Researcher: The target is TsaB, the dimerization subunit of the tRNA threonylcarbamoyltransferase complex from Paracoccaceae.

Target sequence: MPTEPLILGFDTSAAHCAAALLRADKVLATRHEDMKRGQAERLMPLLQDVLQDAGHSWRDLDAIAVGIGPGNFTGIRIAVSAARGLALARKIPAVGVSSFEVMAEHATISGEEGALICIPAPRDQVYLQLFDAHGPRAKPVQIDPAAPDGALGVLGATQVVGAMADPIAQALGITQAKTVDISRIALHIAQIAARKLATGQTIARAAPLYIRPADAAPPSDPPPKVLD

Starting nanobody, numbered sequentially along the chain: EVQLVESGGGLVQPGGSLRLSCTASGMTGLVLPMGWYRQAPGNQRELAATILLPDFPVYADSVKGRFTISRDKNTVYLQMNSLKPEDTAVYYCHLELLSPSGEENEYWGQGTQVTVSS

The two are predicted to dock like this:
Amino acid sequence: MPTEPLILGFDTSAAHCAAALLRADKVLATRHEDMKRGQAERLMPLLQDVLQDAGHSWRDLDAIAVGIGPGNFTGIRIAVSAARGLALARKIPAVGVSSFEVMAEHATISGEEGALICIPAPRDQVYLQLFDAHGPRAKPVQIDPAAPDGALGVLGATQVVGAMADPIAQALGITQAKTVDISRIALHIAQIAARKLATGQTIARAAPLYIRPADAAPPSDPPPKVLD
Amino acid sequence: EVQLVESGGGLVQPGGSLRLSCTASGMTGLVLPMGWYRQAPGNQRELAATILLPDFPVYADSVKGRFTISRDKNTVYLQMNSLKPEDTAVYYCHLELLSPSGEENEYWGQGTQVTVSS
Repeated sequence: MPTEPLILGFDTSAAHCAAALLRADKVLATRHEDMKRGQAERLMPLLQDVLQDAGHSWRDLDAIAVGIGPGNFTGIRIAVSAARGLALARKIPAVGVSSFEVMAEHATISGEEGALICIPAPRDQVYLQLFDAHGPRAKPVQIDPAAPDGALGVLGATQVVGAMADPIAQALGITQAKTVDISRIALHIAQIAARKLATGQTIARAAPLYIRPADAAPPSDPPPKVLD
Repeated sequence: EVQLVESGGGLVQPGGSLRLSCTASGMTGLVLPMGWYRQAPGNQRELAATILLPDFPVYADSVKGRFTISRDKNTVYLQMNSLKPEDTAVYYCHLELLSPSGEENEYWGQGTQVTVSS
């Protein structure tokens, strides 16, 4: 990996096509286009536009960074497939970055404190993942905040951070909440990927993030914290 | 069931041309990438060329400028010009399919031999 890697980050996990080109810690170009449909047709041309805006070509890339969700299922698959194809063609890594990881960048976590990252899910549910200062501490879960009996893995959280942080913190009895948005998701994806690559550890294959409902947890799990 | 039928391989002299075709049938869903991988004896399978959505060709450096990939609905073609002995390999058609149910699957053809020798 070069000392100043050129990384193309992108996301289609929501109603947008978003892309950013990063060299080391410098943003070279970004594009964000809101759209309800047509992501399959728009993604690759938009990535070409981002490269062109910065005066670069596909062969200049050192890595691909891609949003893996959670979010819109068909959109995530479009982006992940494109990332895998580009990575194979250029013989460069494709690094997956979750929406949780993007939102966790807005949490200030010190010591042994935990931050619970929350993202809206379909049917008035939420996706949750517990983070500490070193990254994710538990696998993500999907819960119904109106019936929190299945809220496993939230023990130790001292703050809630995310798109619906205030109502989720209230429902779970957590006093500290920070509402954030993901308006710069493609840039954060590229930045997080750059940090993952700098560690020199093996990078897992980019794949859509699968989240289990909390009530599907194994019976041997410890009892969850009771929430009212 | 998804089926991939490849054709067009053979023996040619260096500098010659071949055209591969692969027709996919039995599919419902969104075809994500569709293209060609190749495997030479003793080597790992590698990408030769693929088409990303909607119609974005991507080539390995070793074939760029000599190979042209194109797509007509469920058929993908690989025009191979200025062939070299190092292009000798089994060429496999490959596609990814996102089914209406949201399942993502990869499919491979049986392979077609391309041999470039004098």

Modeller: Nothing here is measured; every structure and every effect on binding is a model's prediction.

Researcher: The starting nanobody is our template. Its Val58, in CDR2, rests against target Ala89. Tell me if V58I is predicted to compromise binding.

Modeller: It probably does, so the template stays. Ile58 leaves Ala89 and only grazes target Leu86. The binder shifts, and its Glu96 trades a hydrogen bond to target Ser81 for a salt bridge to Arg205. The extra methyl group may be awkward so close to the target helix.

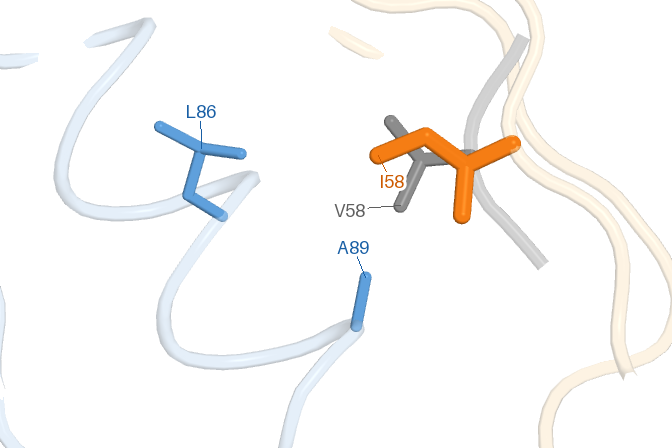
V58I beside target Leu86 and Ala89, with the old side chain gray, the new one orange and target residues blue. Each close-up shows one of several predicted models, with close polar atoms joined by dashes; the description keeps to bonds found in a majority of the models.

Researcher: Next come P33R in CDR1, L53F and P54F in CDR2, and E96D in CDR3. Pro33 brushes target Ser81, Leu53 meets Ala40, Pro54 meets Glu41, and Glu96 hydrogen-bonds to Ser81. Is this variant a predicted upgrade or downgrade?

Modeller: A large downgrade, with no reliable placement on the target. Adjacent phenylalanines could crowd CDR2, and Arg33 brings positive charge toward an arginine-rich surface, but the effects can't be separated.

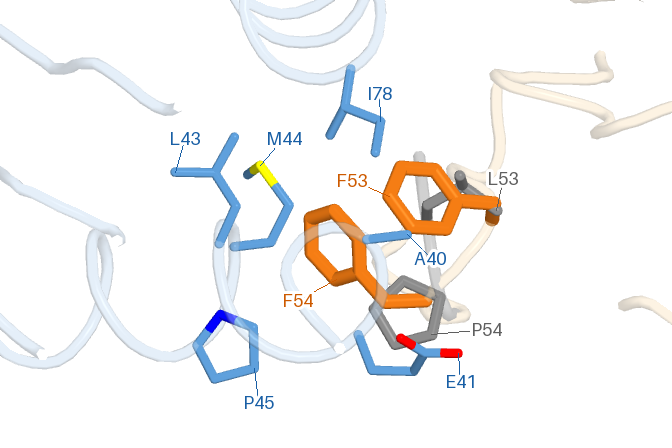
L53F and P54F laid onto the template's pose, near target Ala40, Glu41, Met44 and Ile78.

Researcher: Pro54 lies against target Glu41, and Glu104 in CDR3 forms salt bridges with target Arg77 and Arg84. Is predicted binding lower or higher after P54Y with E104R?

Modeller: Much lower, and the model can't settle on a complex. Reversing the charge at 104 likely turns attraction into repulsion, though losing the rigid proline may also matter.

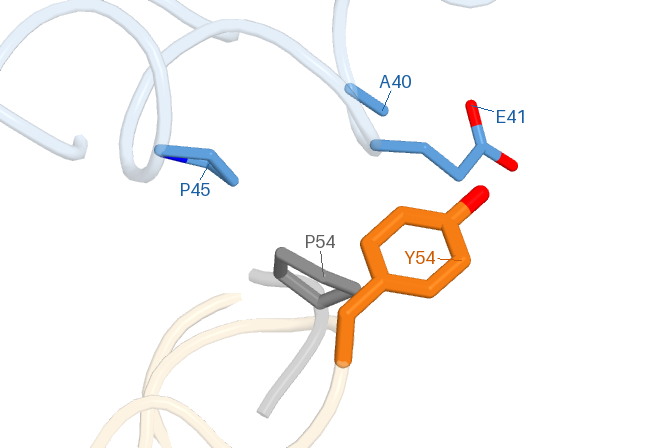
P54Y laid onto the template's pose, near target Ala40, Glu41 and Pro45.

Researcher: In CDR2, Leu52 sits against target Met44 and Leu86, and Val58 against Ala89. L52I with V58A: keep or toss, going by the prediction?

Modeller: Toss; modelled binding is far worse, with no dependable docking. Reshaping one hydrophobic side chain while trimming another might loosen CDR2, but the pairing doesn't show what either does alone.

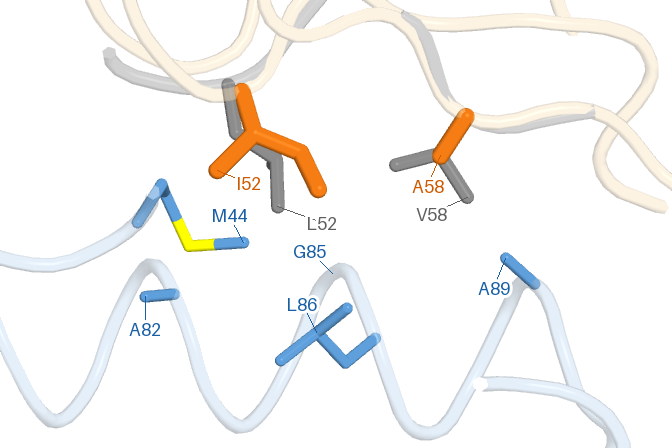
L52I and V58A laid onto the template's pose, near target Met44, Ala82, Gly85, Leu86 and Ala89.

Researcher: Leu30 in CDR1 skims target Ile78. In CDR3, Glu96 bonds to target Ser81, Leu98 meets Thr74 and Arg77, and the Gly102 backbone hydrogen-bonds to Arg77. Tell me if combining L30Y, E96K, L98V and G102P compromises modelled binding.

Modeller: Yes, severely, and no trustworthy complex emerges. Lys96 may be repelled by target arginines, and proline could restrict the CDR3 backbone. Neither is tested separately.

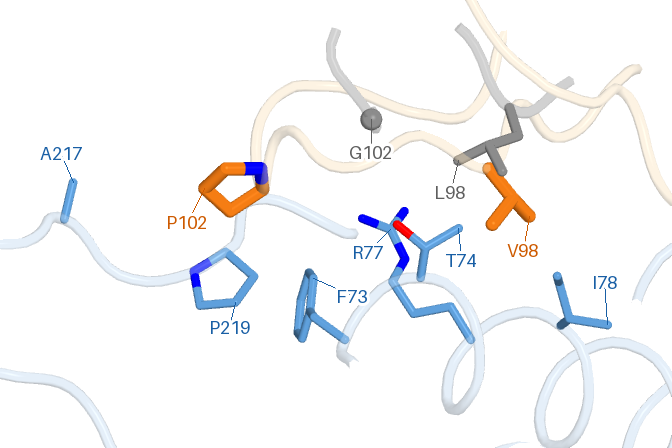
L98V and G102P near target Phe73, Thr74, Arg77 and Ile78.

Researcher: Now L30F, L52G, F56T and E106D. Leu30 skims target Ile78, Leu52 covers Met44 and Leu86, Phe56 in CDR2 touches Met44 and Trp58, and Glu106 in CDR3 pairs with Arg205. A predicted upgrade or downgrade?

Modeller: A steep downgrade, leaving the binder's position uncertain. Glycine and threonine strip away much of the hydrophobic surface facing target Met44, a plausible cause, though the other replacements may contribute.

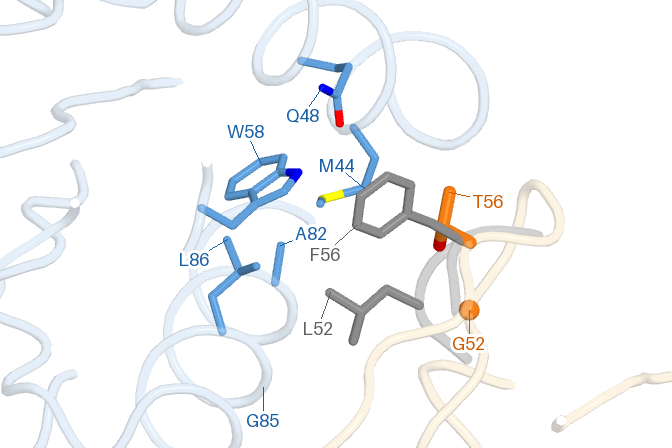
L52G and F56T laid onto the template's pose, near target Met44, Trp58 and Leu86.

Researcher: Tyr59 in CDR2 makes only glancing contact with target Ala89 and Arg90. Is computed binding lower or higher after Y59F?

Modeller: Lower, and the docking becomes unreliable. Only a hydroxyl group is removed, and those faint contacts don't explain the loss.

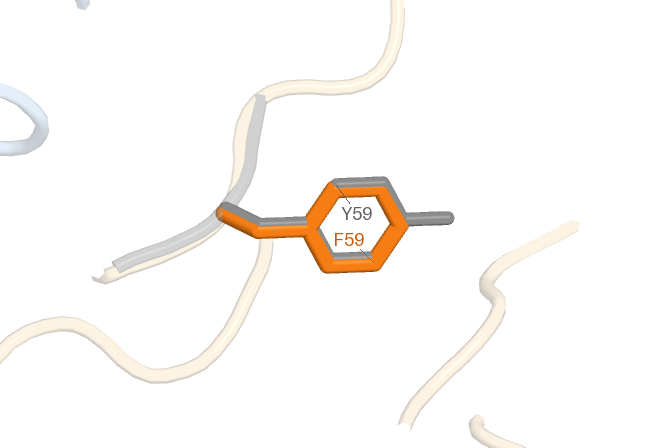
Y59F laid onto the template's pose, with no target residue close enough to draw.

Researcher: In CDR1, Leu32 presses on target Ser81 and Pro33 brushes it. Phe56 meets target Met44 and Trp58, and Tyr59 skims Ala89 and Arg90. L32Y, P33V, F56L and Y59L together: keep or toss?

Modeller: Toss; predicted binding falls sharply, with no convincing arrangement. CDR2 gives up aromatic rings while CDR1 gains a bulky one, and either could spoil the fit.

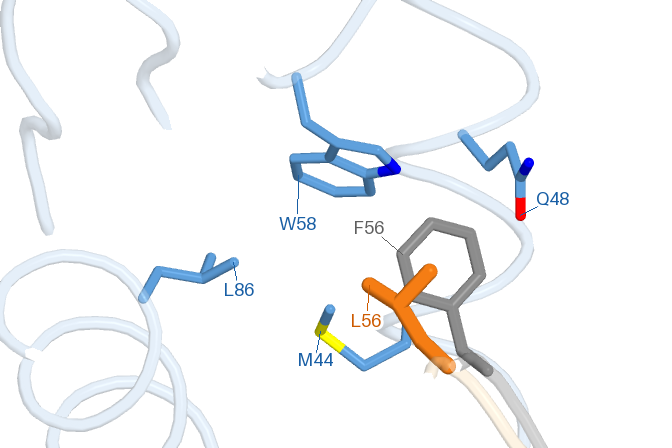
F56L near target Met44, Gln48, Trp58 and Leu86.

Researcher: Pro33 only brushes target Ser81, and Gly102 makes a backbone hydrogen bond to target Arg77. Tell me if P33L with G102K is expected to compromise binding.

Modeller: It doesn't; predicted binding is far stronger, and this becomes the template. Leu33 settles against Ser81, and Lys102 lies against target Phe73 instead of bonding to Arg77. Binder Leu32 gains Arg77 and Ile78, and Glu96 gains a salt bridge to Arg77, although framework Glu46 loses its bridge to target Lys91. Better packing around CDR1 may be the reason, but the credit belongs to the pair.

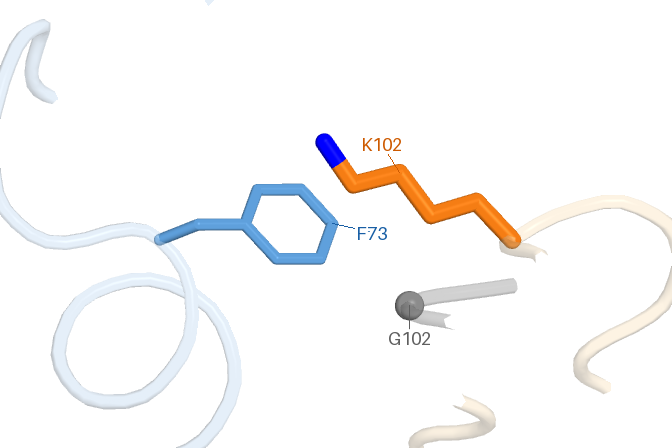
G102K beside target Phe73.

Researcher: In this template, Val58 still rests on target Ala89. For modelled binding, is V58Y an upgrade or a downgrade?

Modeller: A major downgrade, without a credible complex. Together with the isoleucine result, it suggests little room for anything larger than valine here.

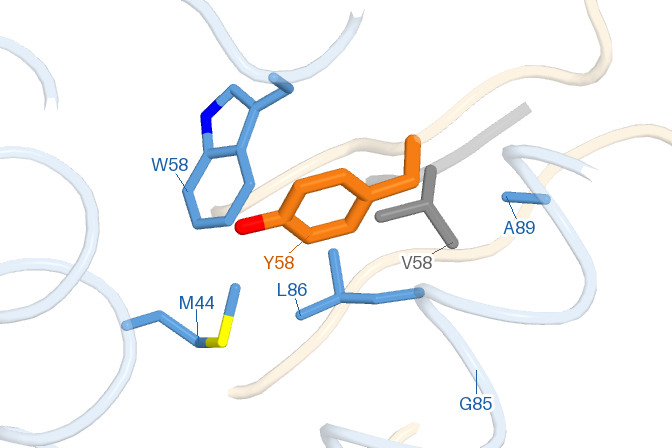
V58Y near target Met44, Trp58, Gly85, Leu86 and Ala89.

Researcher: Pro54 touches target Glu41, and Phe56 touches target Met44, Gln48 and Trp58. Is predicted binding lower or higher after P54L with F56W?

Modeller: Much lower. Leu54 adds target Ala40, and Trp56 reaches Ala40, Glu41 and Leu43 while keeping Met44 but leaving Gln48 and Trp58. The binder shifts, its Leu32 losing Arg77 and Ile78 and its Leu33 losing Ser81. Added bulk in CDR2 may come at the expense of CDR1's fit.

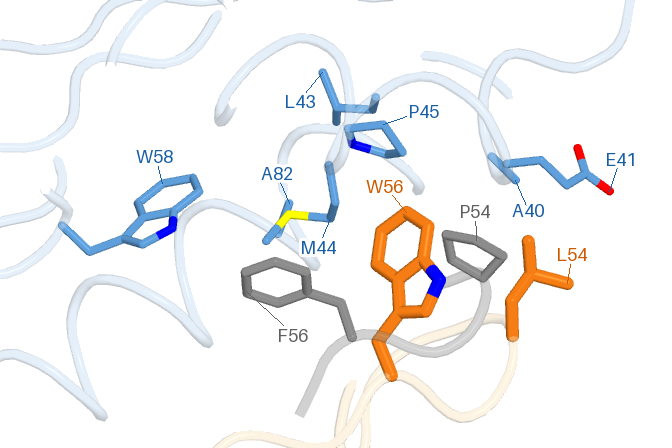
P54L and F56W near target Ala40, Glu41, Leu43, Met44 and Trp58.

Researcher: Leu32 lies against target Arg77, Ile78 and Ser81. L32T: keep or toss?

Modeller: Toss; computed binding worsens greatly. Thr32 retains only Ser81, and as the binder moves, its Leu33, Leu53 and Phe56 all lose contacts. Threonine is likely too short and polar to cover that stretch of helix as leucine does.

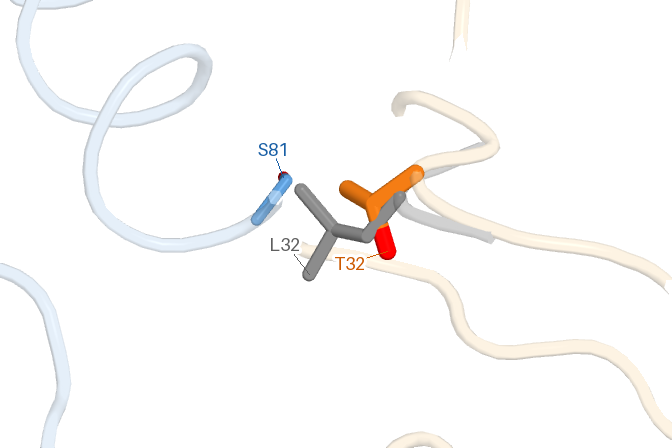
L32T beside target Ser81, with the old binder laid onto the new pose.

Researcher: Leu30 has no steady partner, while Glu96 forms a salt bridge with target Arg77 and a hydrogen bond with Ser81. Tell me if L30I with E96T compromises predicted binding.

Modeller: Yes, it does. The binder adopts a different pose, with Ile30 against target Ala40 and Glu41 and Thr96 making no lasting contact. Losing the negative charge is a reasonable suspect, although it isn't isolated.

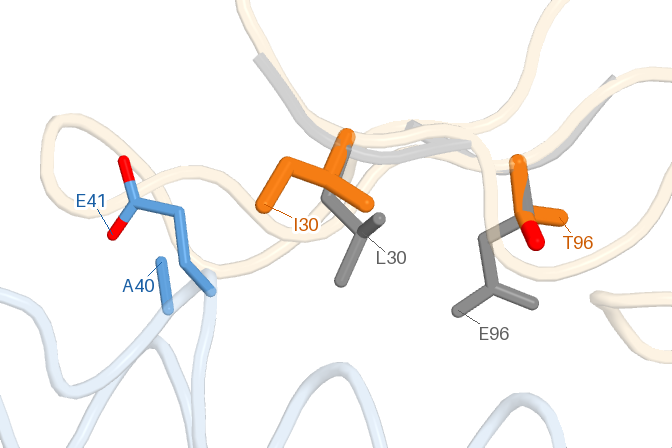
L30I and E96T with target Ala40 and Glu41, the old binder laid onto the new pose.

Researcher: Leu52 touches target Met44, Ala82 and Leu86. Is L52I alone a predicted upgrade or downgrade?

Modeller: An upgrade, and it joins the template. Ile52 keeps those partners and adds target Gly85, though binder Lys102 lets go of Phe73. A side chain branching closer to the backbone may fit the flat helix surface at alanine and glycine more snugly. Its earlier loss came with V58A and on another template.

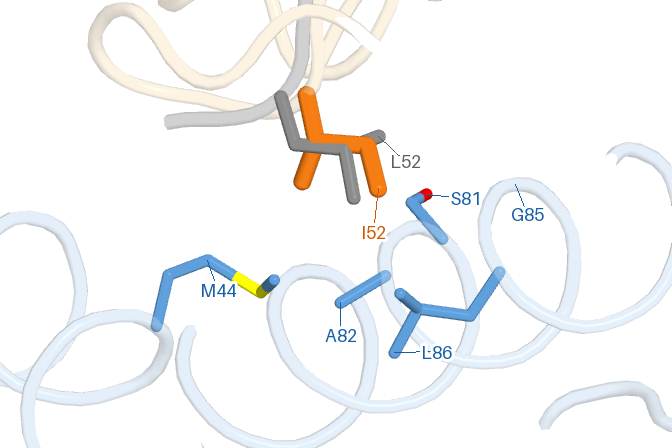
L52I among target Met44, Ser81, Ala82, Gly85 and Leu86.

Researcher: Glu96 now forms salt bridges with target Arg77 and Arg84 and a hydrogen bond with Ser81. Is modelled binding lower or higher after E96D?

Modeller: Far lower. Asp96 keeps Arg84 and gains target Arg205, but loses Arg77 and Ser81. The binder shifts, its Leu32 coming off Ile78 and its Leu53 off Ala40. The shorter acid seems to favor a different seating, which may suit the rest of this template poorly.

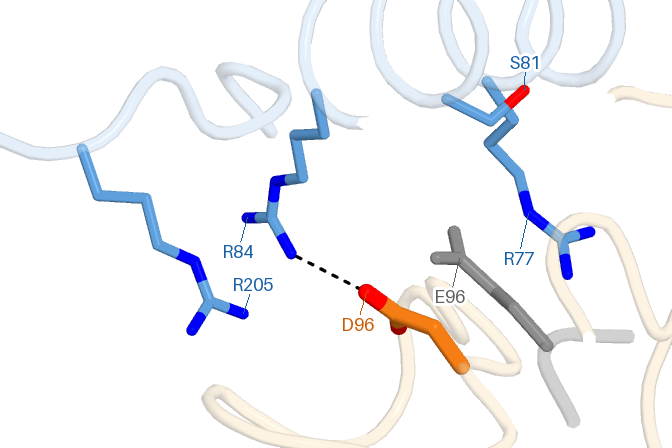
E96D among target Arg77, Ser81, Arg84 and Arg205.

Researcher: Val58 meets target Ala89, and Glu96 holds target Arg77, Arg84 and Ser81. In CDR3, Glu103 grazes target Arg77 and Tyr210, and Asn105 grazes Arg77. V58A, E96D, E103Q and N105V together: keep or toss?

Modeller: Keep; predicted binding improves, making this the template. Asp96 again pairs with Arg84 and Arg205, Ala58 skims target Gly85 and Ala89, and Gln103 and Val105 have no steady partners. The binder shifts so that its Leu30 meets Arg77, and its Val31 and Leu32 form backbone hydrogen bonds to Arg77 and Ser81 respectively. Some earlier CDR1 packing against Ile78 and Ser81 is lost.

Since E96D alone is unfavorable, its companions make the difference. Perhaps the smaller Ala58 accommodates the new seating, but no variant isolates that.

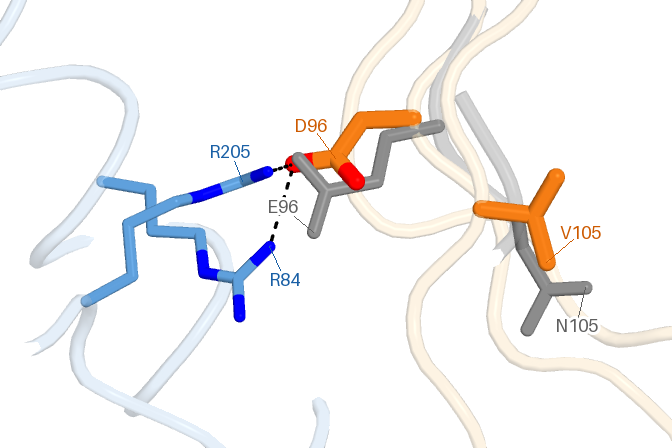
E96D and N105V with target Arg84 and Arg205, the old binder laid onto the new pose.

Researcher: Asp55 in CDR2 has no steady contact with the target. Tell me if D55T is predicted to compromise binding.

Modeller: Yes, badly, so the template stays. Thr55 has no steady contact either, yet the binder shifts. Its Leu32 regains packing on target Ile78 and Ser81, but the new CDR1 backbone hydrogen bonds disappear. Direct contacts at 55 can't explain this; aspartate may help shape the CDR2 turn.

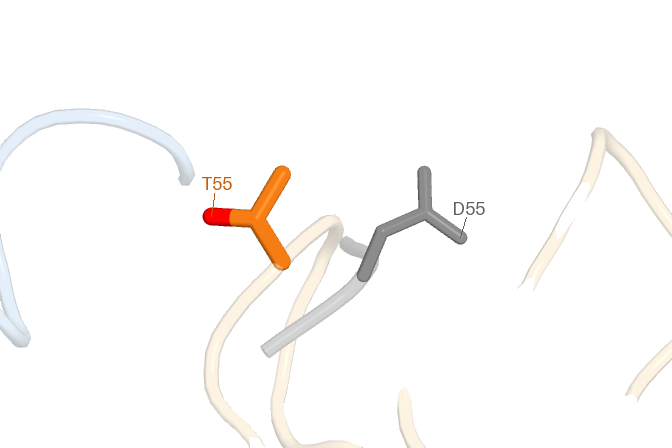
D55T, with no target residue close enough to draw.

Researcher: Which design comes out best overall?

Modeller: The one carrying P33L, L52I, V58A, E96D, G102K, E103Q and N105V. It is predicted to bind far better than the starting nanobody, with a confidently modelled interface.

Final sequence: EVQLVESGGGLVQPGGSLRLSCTASGMTGLVLLMGWYRQAPGNQRELAATIILPDFPAYADSVKGRFTISRDKNTVYLQMNSLKPEDTAVYYCHLDLLSPSKQEVEYWGQGTQVTVSS

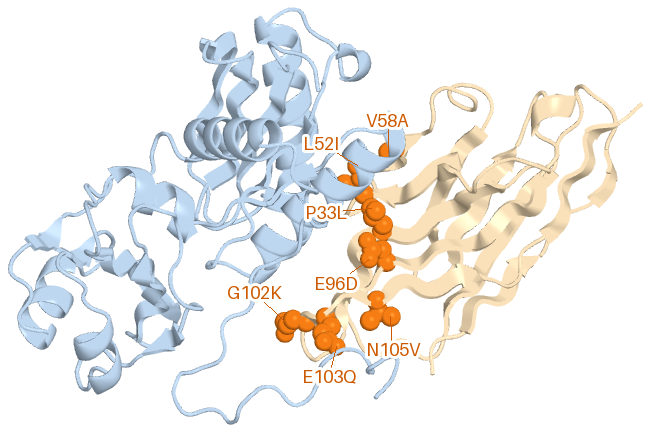
The final complex, with the target pale blue, the binder pale orange and side chains that differ from the start as orange spheres.

Researcher: What does this target want from a binder?

Modeller: The predictions favor hydrophobic cover for the helical surface running from target Arg77 to Ala89. Binder Leu30, Leu32 and Leu53 meet Arg77, Leu33 meets Arg84 and Gly85, and framework Leu47 meets Leu88 and Ala89. Ile52 spans that surface and target Met44, with aromatic Phe56 alongside. Backbone hydrogen bonds to Arg77 and Ser81 complete the fit.

They also favor acids facing the target's basic residues. Binder Asp96 and Glu104 pair with Arg84 and Arg205, Glu106 with Arg205, Asp61 with Arg59 and Arg90, and Glu46 with Lys91. Nearby, binder Leu98 and Lys102 lie against target Phe73.

In the binder, the predictions argue against enlarging position 58, putting threonine at 32, or disturbing Asp55 and Tyr59 merely because they make little contact. Extra bulk at 54 and 56 and loss of the acids at 96 and 104 also look unfavorable, though only combined replacements test them. Aspartate at 96 is favored only with its accompanying replacements, so it should be carried with them.